Engineer: Which surface of the target does this minibinder cover?

Analyst: The target is a nucleic acid-binding protein from Streptomyces, possibly just one domain of it. The binder lies across a mostly helical face, rich in arginine and dotted with hydrophobic side chains, and reaches a neighbouring loop. All structures and binding effects here come from computation, not measurement.

Engineer: The target sequence is: MATTYDFPSDLLAGQEELHQVRAELTALLKRLPWSVEPLDGFSDDNGWRKVERPASPGWSADEQAEVEKLRQRERELAVFVSTHRYWSEITGADQVSARSELKRAHETPPAGTPPRDA

The starting binder, with 67 residues in three helices, is: QYSYAYLEQEAKTFLEIVKLLEKNGFSDKEFLEEAKKEFDEFLKEAEKLSPEEAVEKIQELKSKYLG

Modelled complex:
Amino acid sequence: MATTYDFPSDLLAGQEELHQVRAELTALLKRLPWSVEPLDGFSDDNGWRKVERPASPGWSADEQAEVEKLRQRERELAVFVSTHRYWSEITGADQVSARSELKRAHETPPAGTPPRDA
Amino acid sequence: QYSYAYLEQEAKTFLEIVKLLEKNGFSDKEFLEEAKKEFDEFLKEAEKLSPEEAVEKIQELKSKYLG
Repeated sequence: MATTYDFPSDLLAGQEELHQVRAELTALLKRLPWSVEPLDGFSDDNGWRKVERPASPGWSADEQAEVEKLRQRERELAVFVSTHRYWSEITGADQVSARSELKRAHETPPAGTPPRDA
Repeated sequence: QYSYAYLEQEAKTFLEIVKLLEKNGFSDKEFLEEAKKEFDEFLKEAEKLSPEEAVEKIQELKSKYLG
């Protein structure tokens, strides 16, 4: 079977939306300048690590609002999924396994892909 | 001054969610301690990462431990 557990539909939908929101937040943060506030660029070479940053225009009010909207939704979904009543029906080692399976419920089944550091 | 203050707030938010797992009867103490440790280590090392690397790392930790 692709899944061992019969997850409630609202839990599955919450996990799916959590994946989507998290992916969107990641993409947005990668497009935004490195700092929220406008800052001059700098270069710091202390002999064992070189750190360089270009000047940052900061984030606009609209950009800050969009990030906060996604963060709030991500937090709400993470709390909803983590504290769902379904987990009171699962005990012991099954709970760890079930939570892991939920995170993968919307993915393509594993195809024997080697471990990341293999 | 850095956007890393934003990421610090993010990591603290998710540490609170780890506490909710404990309150909801999640009994694997090693899992919970590992989550707390990795978020704490992120906070200590974030200044060493590029902004893109820091974003990727925090999102990875969230996915690993908290859905």

Each step is compared with the reference, the best design so far. What does the binder mutation F26Y do?

Analyst: F26, in the loop after helix 1, rests against the target's V96 and R99. Predicted binding is about the same with tyrosine, so the reference stays. The ring keeps R99 but leaves V96, and the added hydroxyl finds no hydrogen-bond partner on the target.

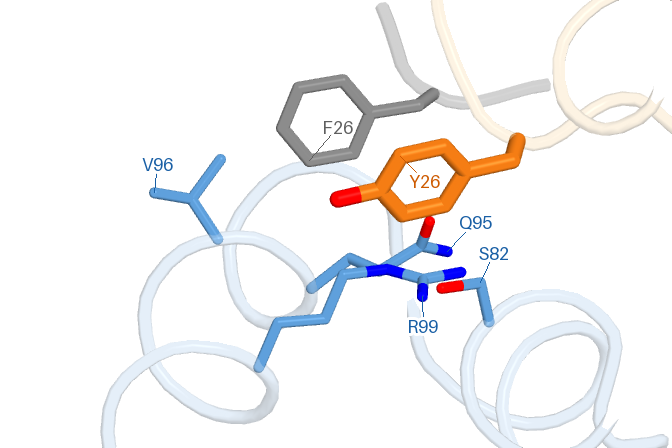
F26Y near the target's S82, V96 and R99, with the old side chain gray, the new one orange and target residues blue. Each close-up shows one of several predicted models, with close polar atoms joined by dashes; only those that persist from model to model count as bonds in the text.

Engineer: What about L20E, in helix 1?

Analyst: L20 lies against the target's V79. The predicted effect is neutral, and leucine stays. Glutamate still reaches V79, presumably through its carbon stem, while the binder's E16 gains a salt bridge to the target's R75 and a few other contacts lapse.

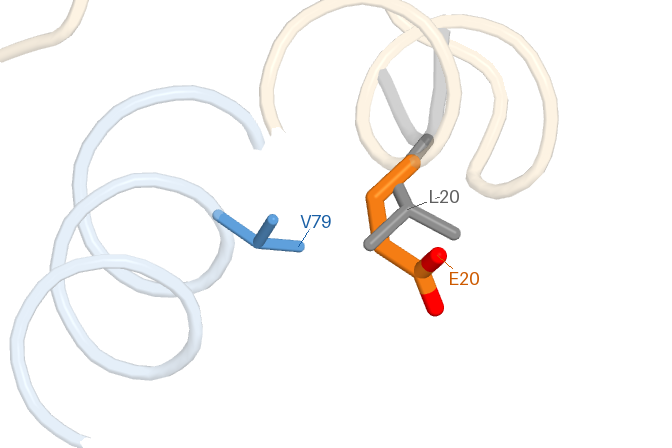
L20E beside the target's V79.

Engineer: And S3N+Y4E, near the N-terminus?

Analyst: S3 hydrogen-bonds to the backbone of the target's W34, and Y4 only grazes its R53. The pair is predicted to strengthen binding and becomes the reference. The binder shifts: N3 sits against W34, while E4 has no lasting partner. Along helix 1, Q9 gains a hydrogen bond to the target's R71, E16 pairs with R75, and I17 meets E74. The new seating may explain the gain, but neither mutation can be credited alone.

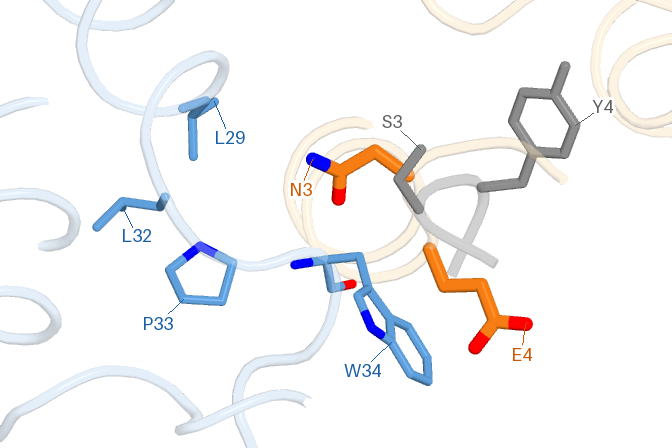
S3N+Y4E with the target's L29, L32, P33 and W34.

Engineer: Does Q1S matter?

Analyst: Q1, at the tip of the chain, makes no persistent contact with the target. Predicted binding is essentially unchanged, so the reference holds. Serine is just as detached, which probably explains the indifference.

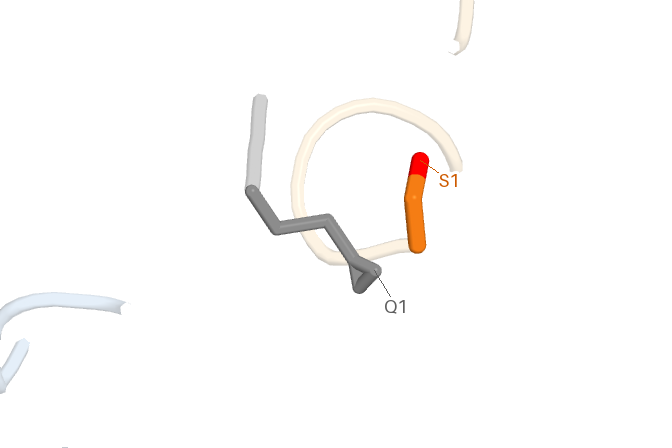
Q1S, with no target residue near enough to show.

Engineer: How does Q9M fare?

Analyst: Q9, in helix 1, touches the target's W59 and R71 and hydrogen-bonds to the latter. The predicted effect is positive, and M9 joins the reference. Methionine gives up the hydrogen bond but keeps both neighbours and adds the target's L29 and V67. A flexible, nonpolar chain likely suits this hydrophobic hollow better than an amide does. Meanwhile the binder's E16 replaces E10 as the salt-bridge partner of R71.

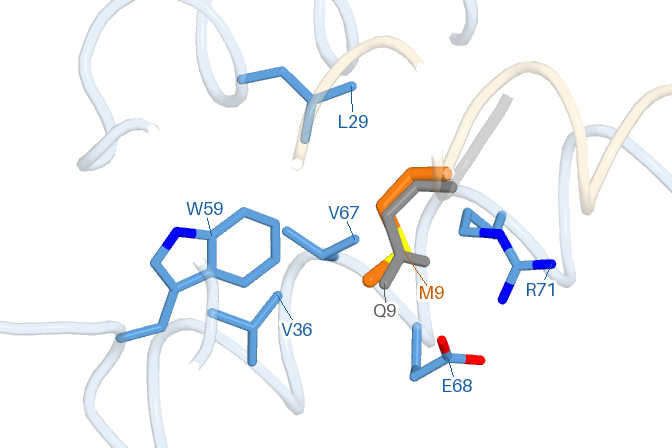
Q9M among the target's L29, W59, V67 and R71.

Engineer: What happens with K62W, in helix 3?

Analyst: K62 forms a salt bridge with the target's E74, though it also sits near the positive R22. Tryptophan is predicted to weaken binding and is dropped. Its ring lies against both residues but cannot replace the charge pair, and the binder's L66 and G67 lose their backbone hydrogen bonds to R22. Those polar links seem to be worth more than the added surface.

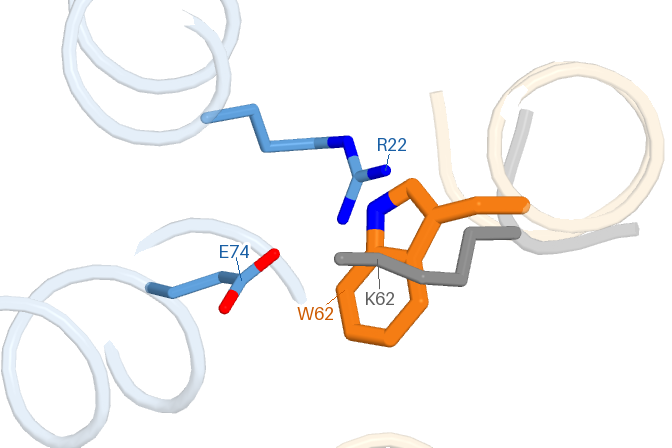
K62W next to the target's R22 and E74.

Engineer: And Y6A, back in helix 1?

Analyst: Y6 hydrogen-bonds to the target's T26 and leans on T26, L29 and K30. Predicted binding is stronger with alanine, which is carried forward. A6 touches only L29, but the binder's Y2 moves in and takes over the contacts with T26 and K30, including the hydrogen bond. A small residue here may let the start of the helix settle more comfortably, despite making fewer contacts itself.

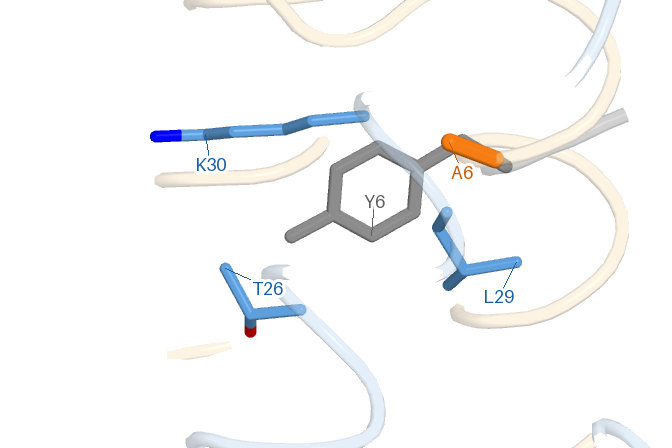
Y6A facing the target's T26, L29 and K30.

Engineer: What does Y2S do?

Analyst: Y2, in the N-terminal loop, now holds those contacts with the target's T26 and K30. The predicted effect is neutral, and tyrosine stays. Serine merely brushes the target's W34. The binder's N3 and A5 stop resting against that ring, while E4 starts to, and N3 loses a hydrogen bond to the backbone of the target's L32. The contacts don't explain why so much rearrangement costs so little.

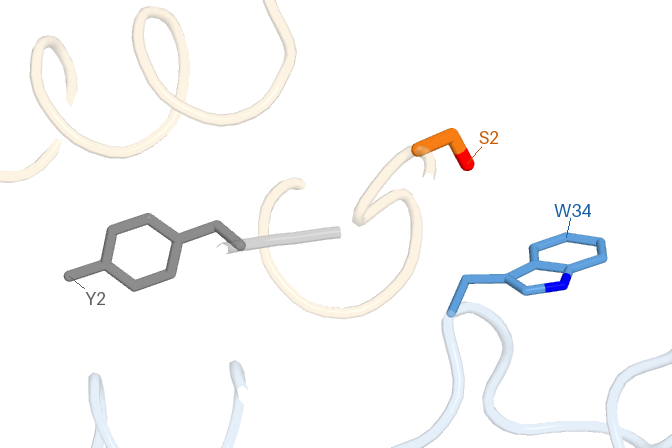
Y2S near the target's W34.

Engineer: What about Q1S+Y2F?

Analyst: Q1 skims the target's K30, and Y2 has its ring against T26 and K30, with a hydrogen bond to T26. Together the mutations leave predicted binding about where it is, and neither is kept. S1 is as marginal as glutamine, while F2 preserves the ring contacts without the hydrogen bond.

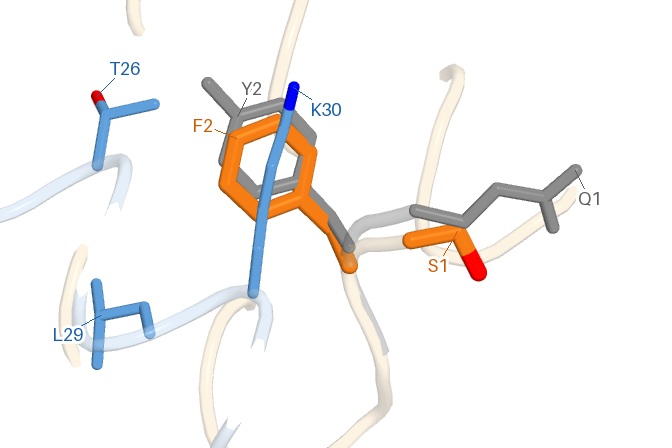
Q1S+Y2F with the target's T26, L29 and K30.

Engineer: How about L21Y, late in helix 1?

Analyst: L21 nestles against the target's V79 and S82. Predicted binding is much weaker with tyrosine, so leucine remains. The ring keeps both neighbours and adds the target's A78, yet the binder's distant Y2 comes away from T26 and K30. Since Y2S loses those contacts harmlessly, that is probably just a symptom. More likely, the ring is too bulky for this close fit and disturbs how the whole helix lies.

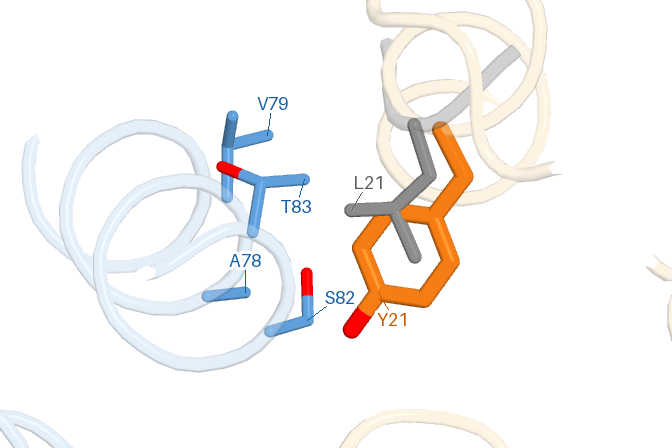
L21Y against the target's A78, V79, S82 and T83.

Engineer: And Y2F by itself?

Analyst: Y2 again starts against the target's T26 and K30, hydrogen-bonded to T26. There is no real change in predicted binding, and the reference stands. Phenylalanine touches the same residues, which suggests the hydroxyl is dispensable.

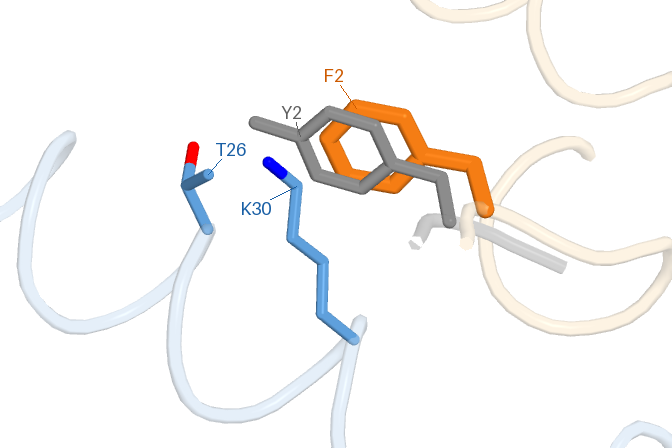
Y2F beside the target's T26 and K30.

Engineer: What does F26Q do?

Analyst: In the current reference, the binder's F26 lies against the target's S82. The predicted effect is neutral, so phenylalanine is retained. Glutamine makes only a glancing contact with the target's T83, and Y2 loses its hydrogen bond. With both tyrosine and glutamine tolerated, this loop position appears to contribute little.

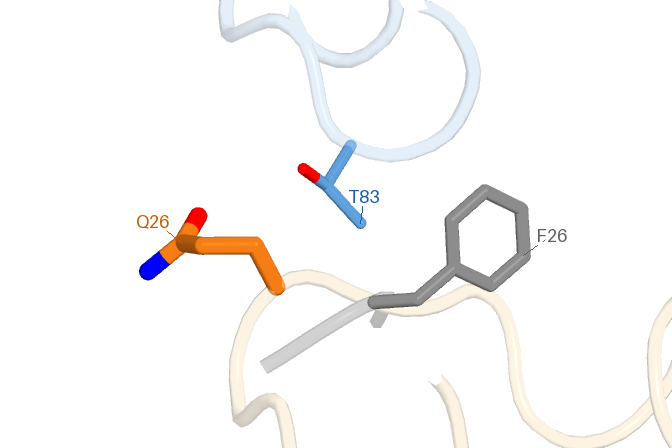
F26Q near the target's T83.

Engineer: What about N3M+G67Y, at opposite ends of the binder?

Analyst: N3 touches the target's W34 and hydrogen-bonds to the backbone of L32. The terminal G67 uses its own backbone to bond with the target's Q15 and R22. This pair is predicted to weaken binding sharply and is discarded. M3 hardly reaches W34 and lacks the L32 bond. Y67 keeps the Q15 bond, spreads over L18, R22, E74 and A78, and hydrogen-bonds to E74, but loses the backbone bond to R22. Crowding at the C-terminus, a looser N-terminus or both could be responsible; the mutations aren't seen separately.

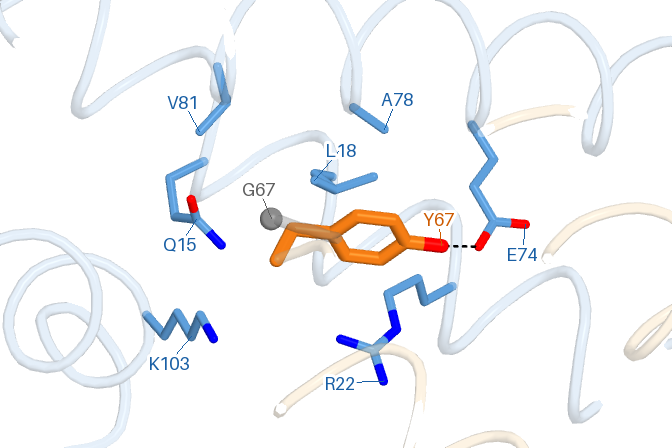
The G67Y half of the pair, among the target's Q15, L18, R22, E74 and A78.

Engineer: How does A5S+A6F fare, at the start of helix 1?

Analyst: A5 tucks against the target's W34, S35 and W59, with a hydrogen bond between its backbone and that of W34. A6 touches the target's L29. The predicted effect is negative, and both alanines stay. S5 retains only its contact with W34. F6 reaches L29, W34 and W59 and takes over the backbone bond, while the binder's Y2 leaves T26 and K30. The ring seems to displace residue 5, which would fit the earlier gain from shrinking residue 6, though serine may share the blame.

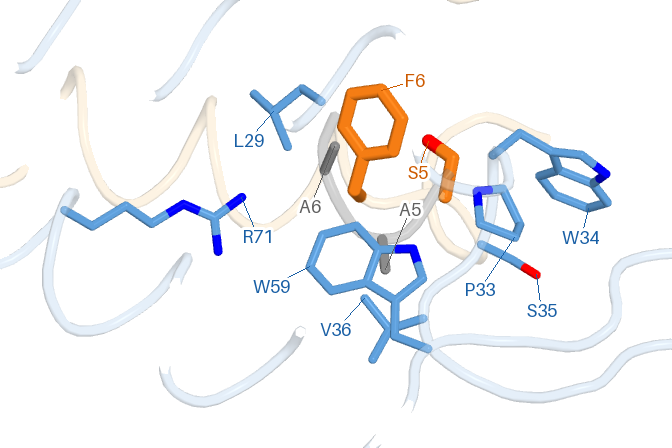
A5S+A6F with the target's L29, W34, S35 and W59.

Engineer: And the charge reversal E10K?

Analyst: E10, in helix 1, rests against the target's L29. Lysine is predicted to weaken binding, so glutamate is kept. K10 still touches L29 and gains a hydrogen bond to the target's T26, but the binder's Q59 loses its own bond to that threonine. The result is an exchange of partners, and the added positive charge is probably unwelcome on a face bearing R22 and R71.

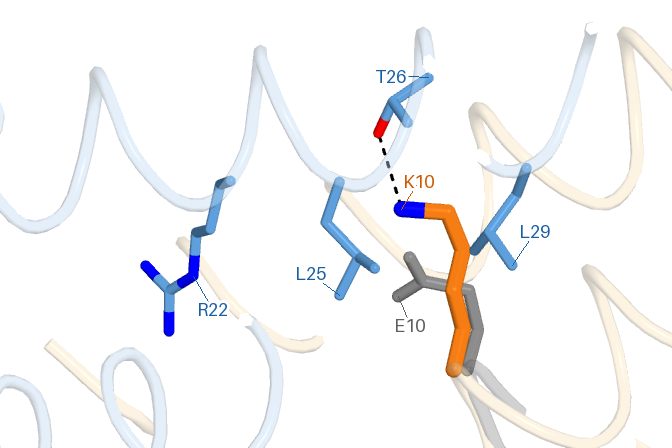
E10K near the target's R22, L25, T26 and L29.

Engineer: What happens with A5Q?

Analyst: A5 is the residue fitted against the target's W34, S35 and W59, backbone-bonded to W34. Predicted binding is far weaker, and the mutation is dropped. Glutamine holds no stable contact with the target at all, and the binder's K12 also parts from R71. The site probably has room for little more than a methyl group, so a long polar chain forces this end of the helix away.

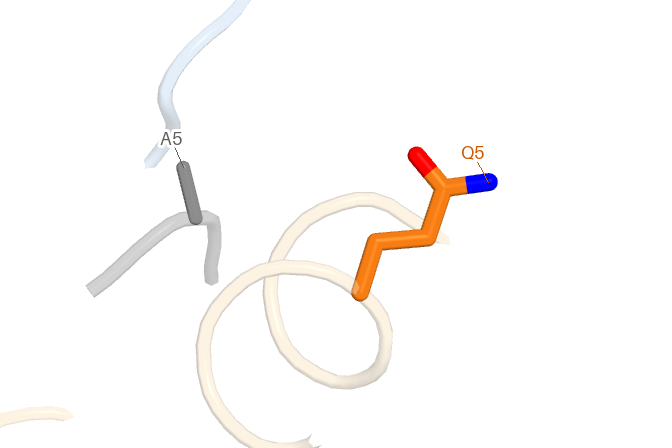
A5Q, with no target residue within drawing range.

Engineer: What about K12R?

Analyst: K12, in helix 1, lies against the target's R71 even though both are positive. Predicted binding is much the same, and lysine stays. Arginine keeps the contact and presumably the repulsion, so little changes chemically.

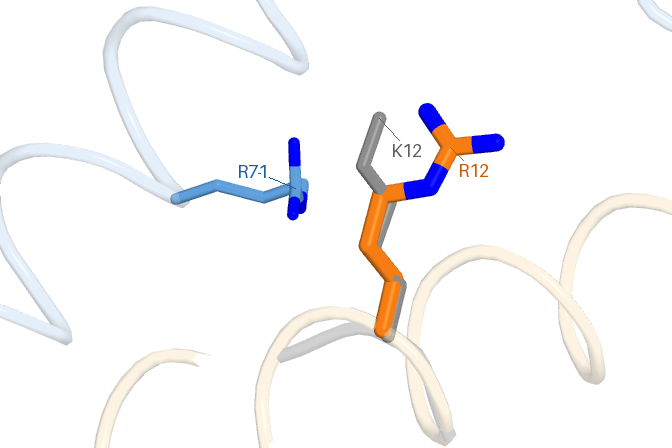
K12R alongside the target's R71.

Engineer: Which design comes out best overall?

Analyst: The one carrying S3N+Y4E+Y6A+Q9M. Its predicted binding is much stronger than the starting design's, and its interface is modelled with confidence. Its sequence is: QYNEAALEMEAKTFLEIVKLLEKNGFSDKEFLEEAKKEFDEFLKEAEKLSPEEAVEKIQELKSKYLG

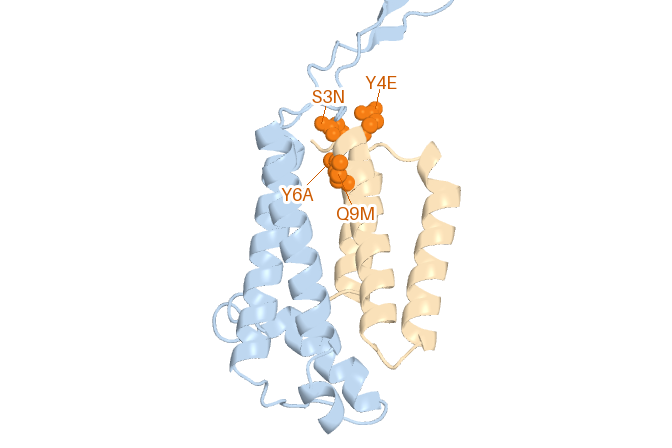
The final complex, with the target pale blue, the binder pale orange and the side chains that differ from the start as orange spheres.

Engineer: So what does this target want from a binder?

Analyst: The predictions favor a closely seated helix 1. That means alanine at binder position 5 against the target's W34 loop, alanine at 6 against L29, and a flexible hydrophobic side chain such as methionine at 9, among L29, W59 and R71. Further along, they favor leucine at 21 against V79 and S82.

Polar contacts surround that core. N3 and E4, favored as a pair, end up bonded to the target's L32 backbone and R53, respectively. The binder's E16 pairs with R71 and R75, and its K62 with E74, while the C-terminal backbone bonds to Q15 and R22. Binder positions 1, 2, 12, 20 and 26 tolerate the substitutions tried.

The predictions argue against a long side chain at 5, aromatic rings at 6, 21 or 62, lysine at 10, and methionine at 3 combined with tyrosine at 67. On this surface, they favor side chains that fit the available space and charge over those that simply touch more of the target.